# Side-chain replacements in an antibody Fv directed at the chaperone NapD

The starting design is an antibody Fv whose heavy-chain loops lie across the β-strands of the chaperone NapD, while its light chain meets a target helix.

Target: MNICGCLAHVAPDHTSAAARVMKGTPGVEIHAETEDGRFVVVVEDTPTRLASETIMDLHQIPGVISLTLTYHHFEDLADAHPQPDAPSPTTSRRPTQ

Starting design: VH: EVQLQQSGPELVKPGASVKMSCKASGYAFAFYSTHWVKQKPGQGLEWIGYIAELLGWMKYNEKFKGKATLTSDKSSSTAYMELSSLTSEDSAVYYCARGFPFAYWGQGTLVTVSA VL: DIVMTQSPATLSVTPGDRVSLSCRASQSIDNDVHWYRQKSHESPRLLIKYTSNLASGIPSRFSGSGSGSDFTLSINSVEPEDVGVYYCQNSDGSSFTFGSGTKLEIK

Folding the sequences together gives this model.
Amino acid sequence: MNICGCLAHVAPDHTSAAARVMKGTPGVEIHAETEDGRFVVVVEDTPTRLASETIMDLHQIPGVISLTLTYHHFEDLADAHPQPDAPSPTTSRRPTQ
Amino acid sequence: EVQLQQSGPELVKPGASVKMSCKASGYAFAFYSTHWVKQKPGQGLEWIGYIAELLGWMKYNEKFKGKATLTSDKSSSTAYMELSSLTSEDSAVYYCARGFPFAYWGQGTLVTVSA
Amino acid sequence: DIVMTQSPATLSVTPGDRVSLSCRASQSIDNDVHWYRQKSHESPRLLIKYTSNLASGIPSRFSGSGSGSDFTLSINSVEPEDVGVYYCQNSDGSSFTFGSGTKLEIK
């Protein structure tokens, strides 16, 4: 499973609307926000969409000026965690990329 | 599994400072935020602030500016909060939580300020 | 800053009752309302995120609703383990305000 960290920068007059779209996007979490419209965003694979595909979707949100991949982690989910619906994805193995 | 392990209880005198820790495991600490929450005995929850580890971005509840100082050490996956100029009003349990929304909480650090 | 007002302060119920806990924001807000339960001597536990989404591992008897400035947590059939203090929380990126809490007791 891919887990990506992104730094998004959104135009000032679009920050609320863009944040709403990001929060509503499966696999996406916002972990920090500045007054000038920058966001720290974590994006992970979902059952139906790769994190890379979701990142492309985020770049298309109106007002997004830039979206920079700052962290990429691939985790092998062959281990028996983390269902049922924990926000904690998991766990023990770290495959290389 | 995601875990936040906080440092043990502190008994301190008025006017002193205390620094507590929140050690994270089971996630990519550098990419997440750590929030701190105060709870006085028998009372509600009060948000103190956060540090977002990636760039060291911080926000404080205005009430706690000058009282609380948030830092972190990415190499040890540990967030810290220092409380200064302690008074009896600072006696509380202090939680750390992974932002946001707060699905993961530490167990709390009890601070007792007593003459 | 947005103030989150919870009512009632205390709610005494019988197991099996349907209950609703109210949370009112001081101004109209997005769906950034989250609900937590804190049992005695425990850390808070996330129940509902973004107004209506159940957090992982939370029983379906819990539900959330609301919009604008009025938000509700509902428990379809209260169980004895639901005793605790319930907090709503608003977050808008710069403010993470908790309500004052509603204590749920079993009669």
């Amino acid at each position: 499973m891919n887990i990506c960290g992104c730094l998004a920068h959104v135009a000032p007059d679009h920050t609320s609307a863009a944040a709403r779209v990001m929060k509503g996007t499966p696999g996406v979490e916002i972990h920090a926000e500045t007054e000038d419209g920058r966001f720290v965003v974590v994006v992970e694979d979902t059952p139906t969409r790769l994190a890379s595909e979701t990142i492309m979707d985020l770049h298309q949100i109106p007002g997004v000026i830039s979206l920079t991949l700052t962290y990429h982690h691939f985790e092998d989910l062959a281990d028996a965690h983390p269902q049922p619906d924990a926000p904690s994805p998991t766990t023990s193995r770290r495959p290389t990329q | 599994e995601v875990q936040l392990q906080q440092s043990g209880p502190e008994l301190v005198k008025p006017g002193a400072s205390v620094k507590m820790s929140c050690k994270a495991s089971g996630y990519a600490f550098a990419f997440y935020s750590t929030h701190w929450v105060k709870q006085k005995p028998g009372q509600g929850l009060e948000w103190i602030g956060y540090i977002a580890e990636l760039l060291g971005w911080m926000k404080y509840n205005e009430k706690f500016k000058g009282k609380a100082t948030l830092t972190s050490d990415k190499s040890s996956s540990t967030a810290y909060m220092e409380l200064s100029s302690l008074t009896s009003e600072d006696s509380a349990v202090y939680y750390c939580a992974r932002g946001f929304p707060f699905a993961y909480w530490g167990q709390g650090t009890l601070v007792t300020v007593s003459a | 800053d947005i103030v989150m007002t919870q009512s009632p302060a205390t709610l005494s119920v019988t197991p099996g009752d349907r209950v609703s806990l109210s949370c009112r924001a001081s101004q109209s807000i997005d769906n950034d309302v989250h609900w937590y339960r804190q049992k005695s001597h425990e850390s808070p536990r996330l129940l509902i995120k973004y107004t209506s989404n159940l957090a992982s591992g939370i029983p379906s008897r819990f539900s959330g609703s609301g919009s604008g400035s009025d938000f509700t947590l509902s428990i379809n059939s209260v169980e004895p383990e639901d005793v605790g203090v319930y907090y709503c929380q608003n977050s808008d990126g710069s403010s993470f305000t908790f309500g004052s809490g509603t204590k749920l007791e079993i009669k």

Numbering is sequential along each chain. Structures and binding effects alike are computed, and none is measured.

Heavy CDR-H1 and CDR-H2 cover a largely nonpolar surface that includes target L7, V40, V42 and Y71, and heavy S33, Y50 and G99 form hydrogen bonds around target H31 and E33. Light D30 and D32 form salt bridges with target R20 and K23, respectively. Each candidate is built from, and compared with, the best design so far, the incumbent.

## Heavy Y32L

Heavy Y32, in CDR-H1, rests against target H31 and V42. With leucine there, predicted affinity is lower than the incumbent's. The candidate has no reliable pose, but the flat ring may fill this site better than a branched chain does.

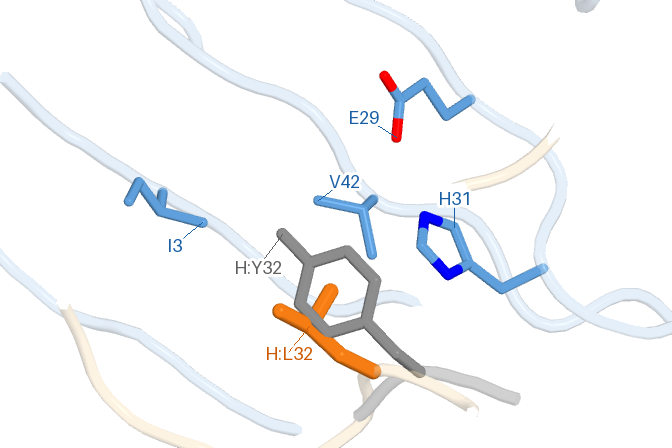
Heavy Y32L near target H31 and V42, with the old side chain gray, the new one orange and target residues blue. Throughout, dashed lines are the polar contacts of just the one model drawn; the text goes by what most predictions agree on, which may be fewer bonds.

## Heavy F31R

Heavy F31 lies against target G5 and Y71. Replacing it with arginine moves predicted binding downward. The complex cannot be placed with confidence, and a charged group is plausibly unwelcome on this nonpolar patch.

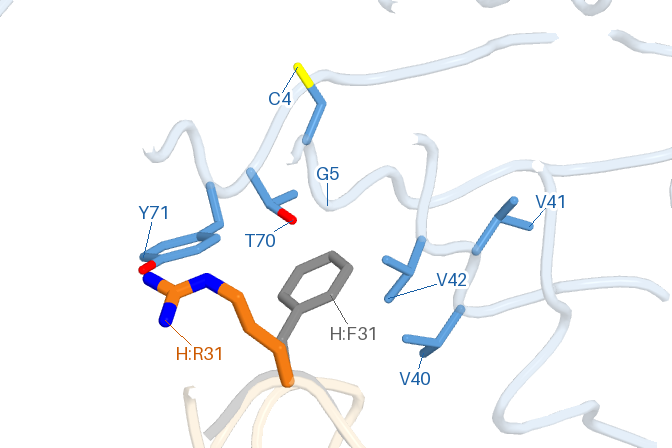
Heavy F31R, laid onto the earlier pose, near target G5, T70 and Y71.

## Heavy W57Y

Heavy W57, in CDR-H2, spans target L7, A32, T34, R38 and V40. With tyrosine, modelled binding improves greatly, and this candidate becomes the incumbent.

The pose shifts, and heavy Y57 lies against target T34 and E35, hydrogen bonding to the latter. Heavy K59 gains a salt bridge to target E35, heavy F31 reaches target T70, and heavy L55 meets target V40. The smaller ring probably lets the loop settle where polar groups can engage the glutamate.

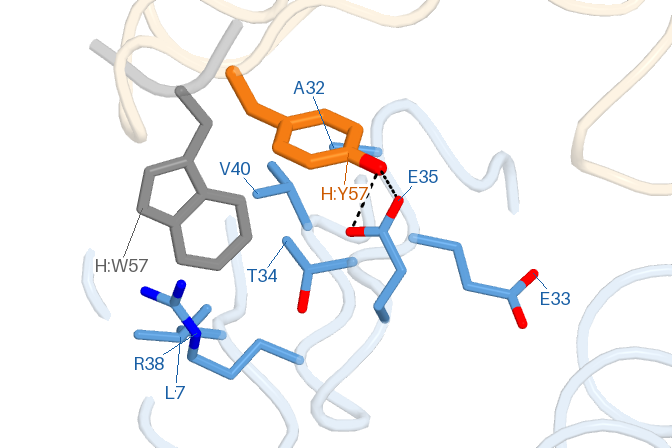
Heavy W57Y among target L7, T34, E35, R38 and V40.

## Heavy L55E

Heavy L55 now contacts target V40. The glutamate candidate's predicted affinity is far below the incumbent's. No dependable pose emerges, though burying a carboxylate against valine would likely be costly.

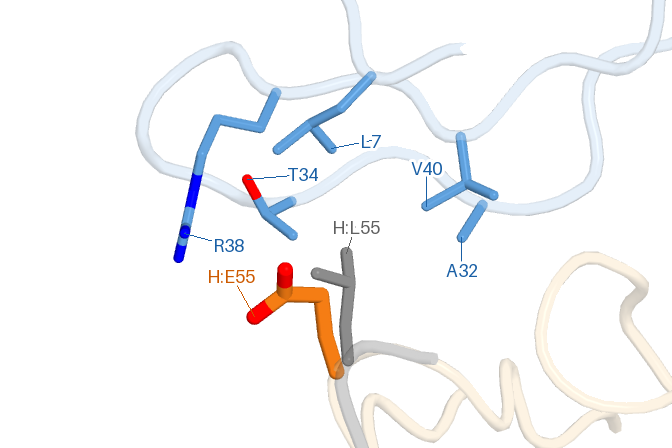
Heavy L55E near target L7, R38 and V40.

## Heavy S33D

Heavy S33 nestles against target H31, with hydrogen bonds involving both backbone and side chain. Aspartate sends computed binding sharply downward. The placement is uncertain, but a larger, charged group may not fit this close arrangement.

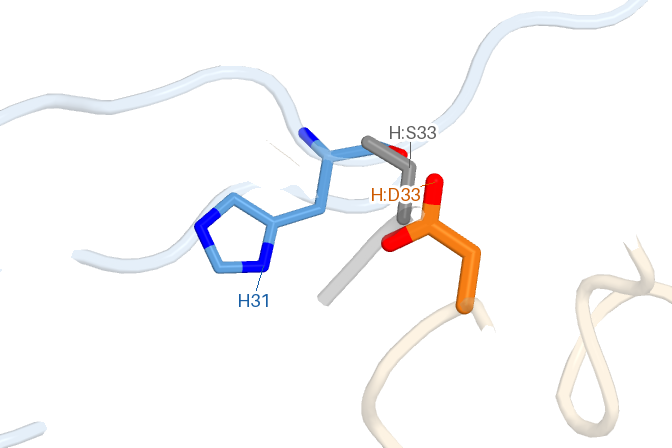
Heavy S33D beside target H31.

## Heavy Y32W

This replacement enlarges the heavy Y32 ring that touches target H31 and V42. Predicted binding deteriorates greatly, and no trustworthy pose results. Taken with the leucine result, this suggests a site that selects for shape, where hydrophobicity alone is insufficient.

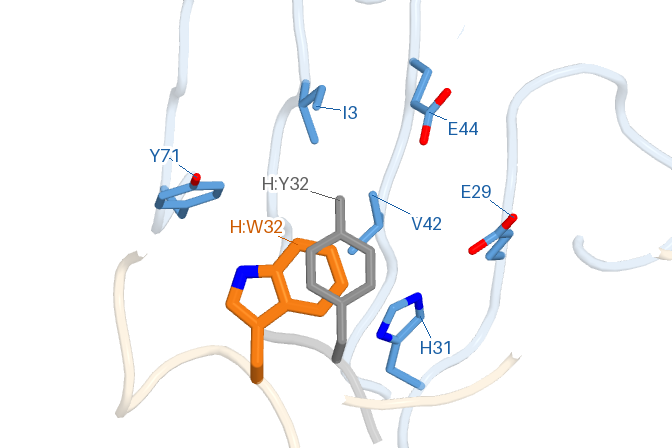
Heavy Y32W near target E29, H31 and V42.

## Heavy L55I

Heavy L55, against target V40, is exchanged for its isomer isoleucine. Predicted affinity is higher, and the candidate takes over as incumbent. Heavy I55 keeps target V40 and also reaches target L7. Moving the branch point apparently improves the fit while preserving the nonpolar character that glutamate lacks.

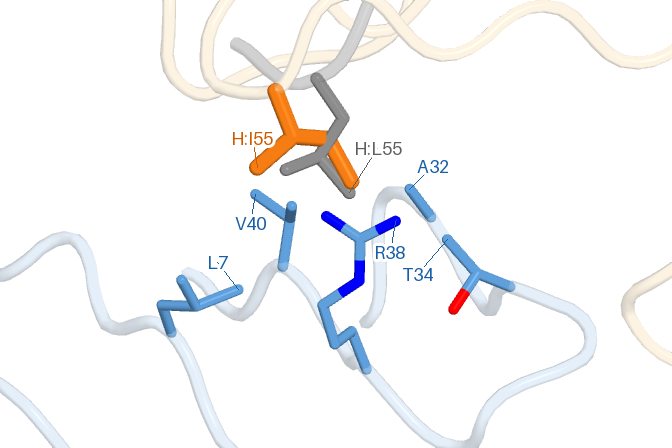
Heavy L55I beside target L7 and V40.

## Heavy A28I

Heavy A28, in CDR-H1, touches target Y71. Isoleucine leaves computed binding about level, so the incumbent stays. Heavy I28 meets target H72 and L77 instead, while heavy F31 gains target I3 and C4 but loses Y71. These gains and losses may cancel.

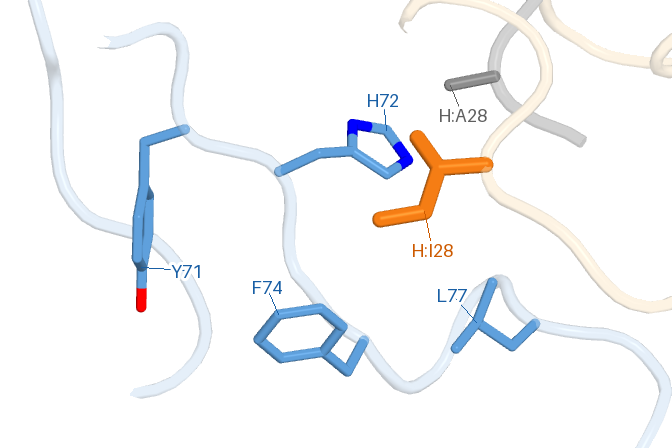
Heavy A28I near target Y71, H72 and L77.

## Heavy A28I, F31M and G56R

Heavy A28 touches target Y71, heavy F31 touches target G5, T70 and Y71, and heavy G56 has no stable partner. With all three replaced, modelled binding improves, and the set is carried forward.

Heavy I28 lies against target Y71 and H73, and heavy M31 spreads over target I3, C4, G5, V42 and Y71. Heavy R56 makes no lasting contact. Heavy A30 now meets target Y71, framework residue heavy K74 hydrogen bonds to it, and heavy L54 reaches target T70. Flexible, uncharged methionine may follow the strand surface well. However, A28I alone is neutral and the other replacements are not isolated, so the gain belongs to the combination.

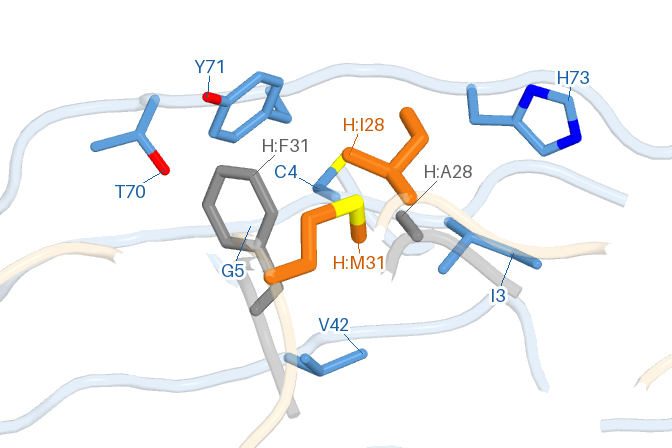
Heavy F31M and A28I near target I3, C4, G5, V42, Y71 and H73.

## Heavy S33H

Heavy S33, still hydrogen bonded to target H31, is replaced by histidine. Expected affinity is much lower than the incumbent's, and the pose is unresolved. Histidine and aspartate can both hydrogen bond, so the small size of serine probably matters.

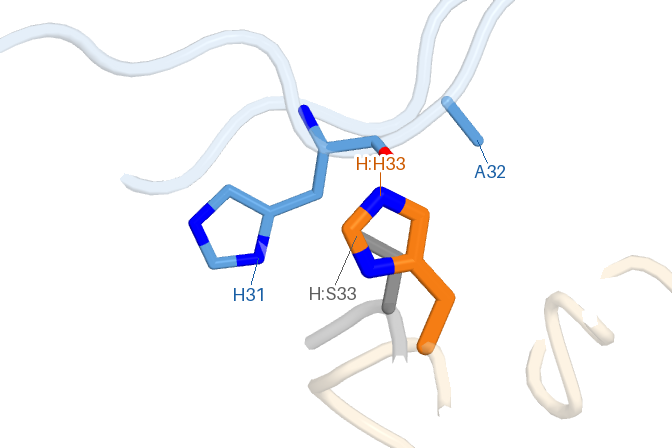
Heavy S33H near target H31 and A32.

## Light S91D, G93L and F96V

Light S91, G93 and F96, all in CDR-L3, make no consistent target contact. Their joint replacement produces essentially no change in predicted binding and is not retained. Light L93 meets target I30, H31 and A32, light D91 grazes target K23, and light V96 has no steady partner. Heavy Y57 adds target E33. The contacts do not explain why no benefit follows.

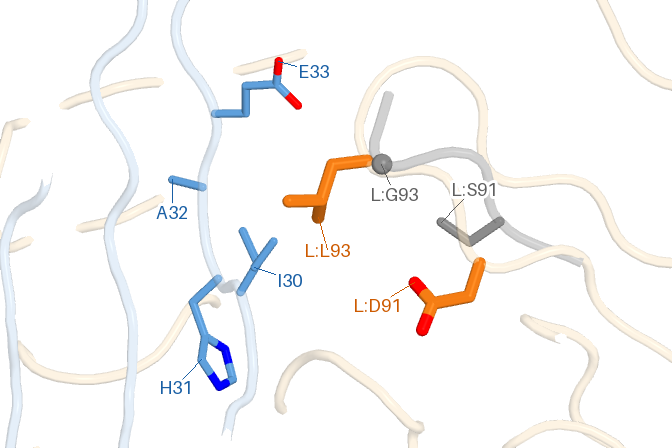
Light G93L and S91D with target I30, H31, A32 and E33.

## Heavy Y32F, Y50M and R98K

Heavy Y32 touches target H31 and V42. Heavy Y50, in CDR-H2, rests on target A32 and hydrogen bonds to the backbone of target E33, while heavy R98, in CDR-H3, has no stable target contact. With these replacements, computed binding deteriorates markedly.

Heavy F32 keeps its neighbours and heavy K98 stays unengaged. Heavy M50 retains target A32 but lacks the hydrogen bond. That loss is a plausible cause, although the individual effects cannot be separated.

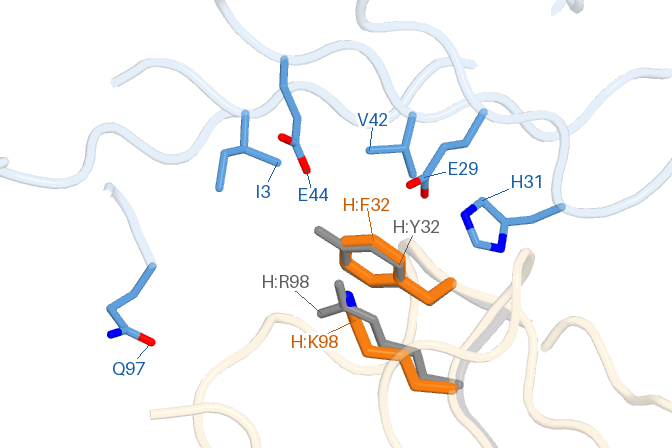
Heavy Y32F and R98K near target E29, H31, V42 and E44.

## Heavy Y50G, I55P and Y104H

Heavy Y50 engages target A32 and E33, heavy I55 covers target L7 and V40, and heavy Y104 has no regular partner. This candidate's predicted affinity is far lower than the incumbent's, and its placement is unreliable. Glycine removes the ring and hydroxyl, and proline may distort CDR-H2, but neither can be singled out.

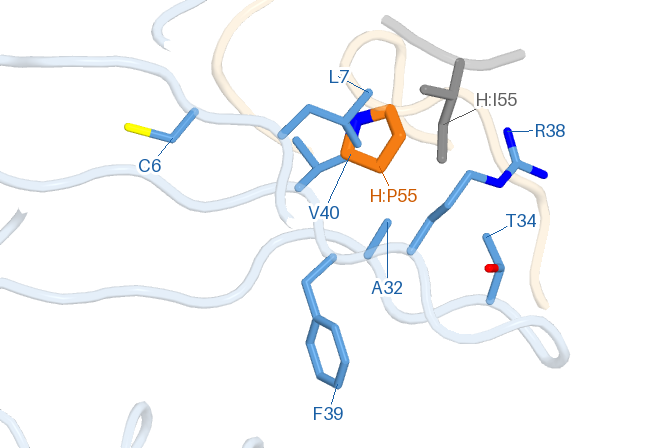
Heavy I55P, laid onto the earlier pose, near target L7 and V40.

## Heavy Y50L, R98L and Y104S

Of these residues, only heavy Y50 steadily contacts the target, at A32 and E33. The replacements drive modelled binding steeply downward.

None of the new side chains holds a target contact, and the pose moves. Heavy F100 gains a backbone hydrogen bond to target H31, but heavy S33 loses some of its bonds to that residue, and heavy K74 releases target Y71. Loss of the heavy Y50 anchor may be responsible, as may altered support for CDR-H3.

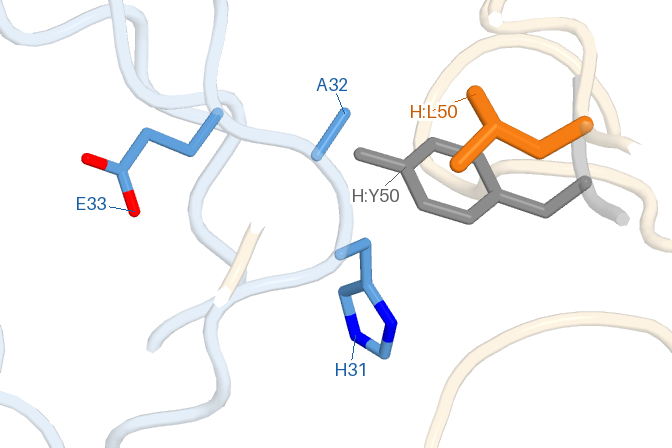
Heavy Y50L near target H31, A32 and E33.

## Heavy Y32G, heavy G99D and light S56G

Heavy Y32 contacts target H31 and V42, heavy G99 brushes target H31, and light S56, in CDR-L2, has no steady partner. Predicted binding deteriorates greatly with this set.

In a shifted pose, heavy G32 only skims target H31. Heavy D99 touches and hydrogen bonds to that histidine but sits near the like charge of target E29. Light G56 remains unengaged, and light Y50 gains target K23. Heavy A30 loses target Y71, and heavy M31 loses target I3 and C4. The missing ring and charge repulsion could both contribute.

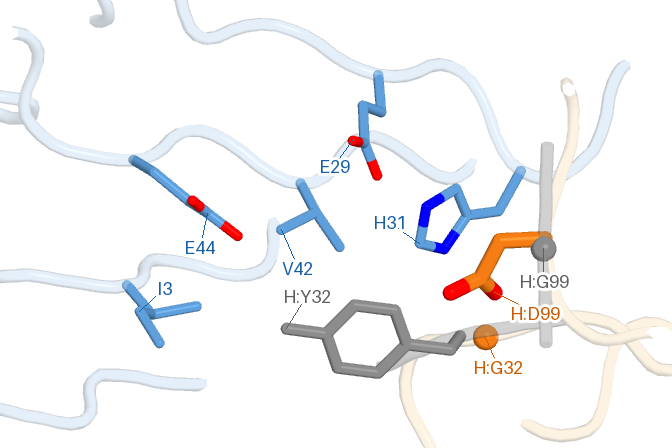
Heavy Y32G and G99D near target E29, H31 and V42.

## Final design and target preferences

The best design carries heavy A28I, F31M, L55I, G56R and W57Y. It has a confidently modelled interface and is predicted to bind far better than the starting design.

Final design: VH: EVQLQQSGPELVKPGASVKMSCKASGYIFAMYSTHWVKQKPGQGLEWIGYIAELIRYMKYNEKFKGKATLTSDKSSSTAYMELSSLTSEDSAVYYCARGFPFAYWGQGTLVTVSA VL: DIVMTQSPATLSVTPGDRVSLSCRASQSIDNDVHWYRQKSHESPRLLIKYTSNLASGIPSRFSGSGSGSDFTLSINSVEPEDVGVYYCQNSDGSSFTFGSGTKLEIK

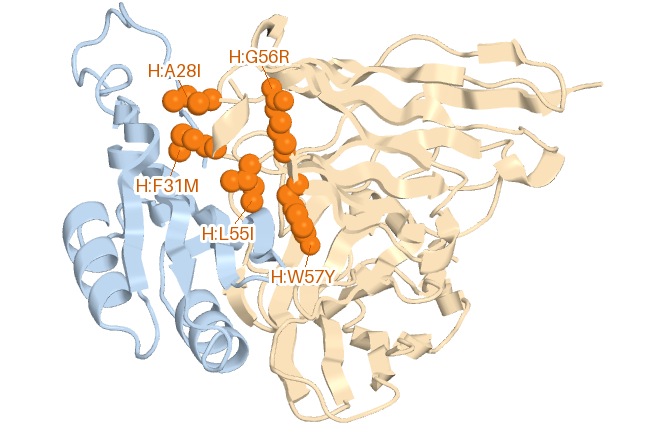
The final complex, with the target pale blue, the binder pale orange and side chains that differ from the start as orange spheres.

The predictions favor nonpolar coverage of the target strands, with isoleucine at heavy 55 against target L7 and V40. As part of a combination, they also favor methionine at heavy 31 and isoleucine at heavy 28, around target Y71. At the target E35 loop, they prefer tyrosine to tryptophan at heavy 57, with heavy K59 supplying a salt bridge.

Around target H31, they favor keeping tyrosine at heavy 32 and a small serine at heavy 33. Heavy Y50 also appears worth keeping for its bond to the target E33 backbone, although it is only ever replaced alongside other residues. Acidic light D30 and D32 complement target R20 and K23, but their contribution is untested.

The predictions disfavor arginine at heavy 31, glutamate at heavy 55, larger residues at heavy 33 and reshaping of heavy Y32. More tentatively, they argue against proline at heavy 55 and an acid near target E29.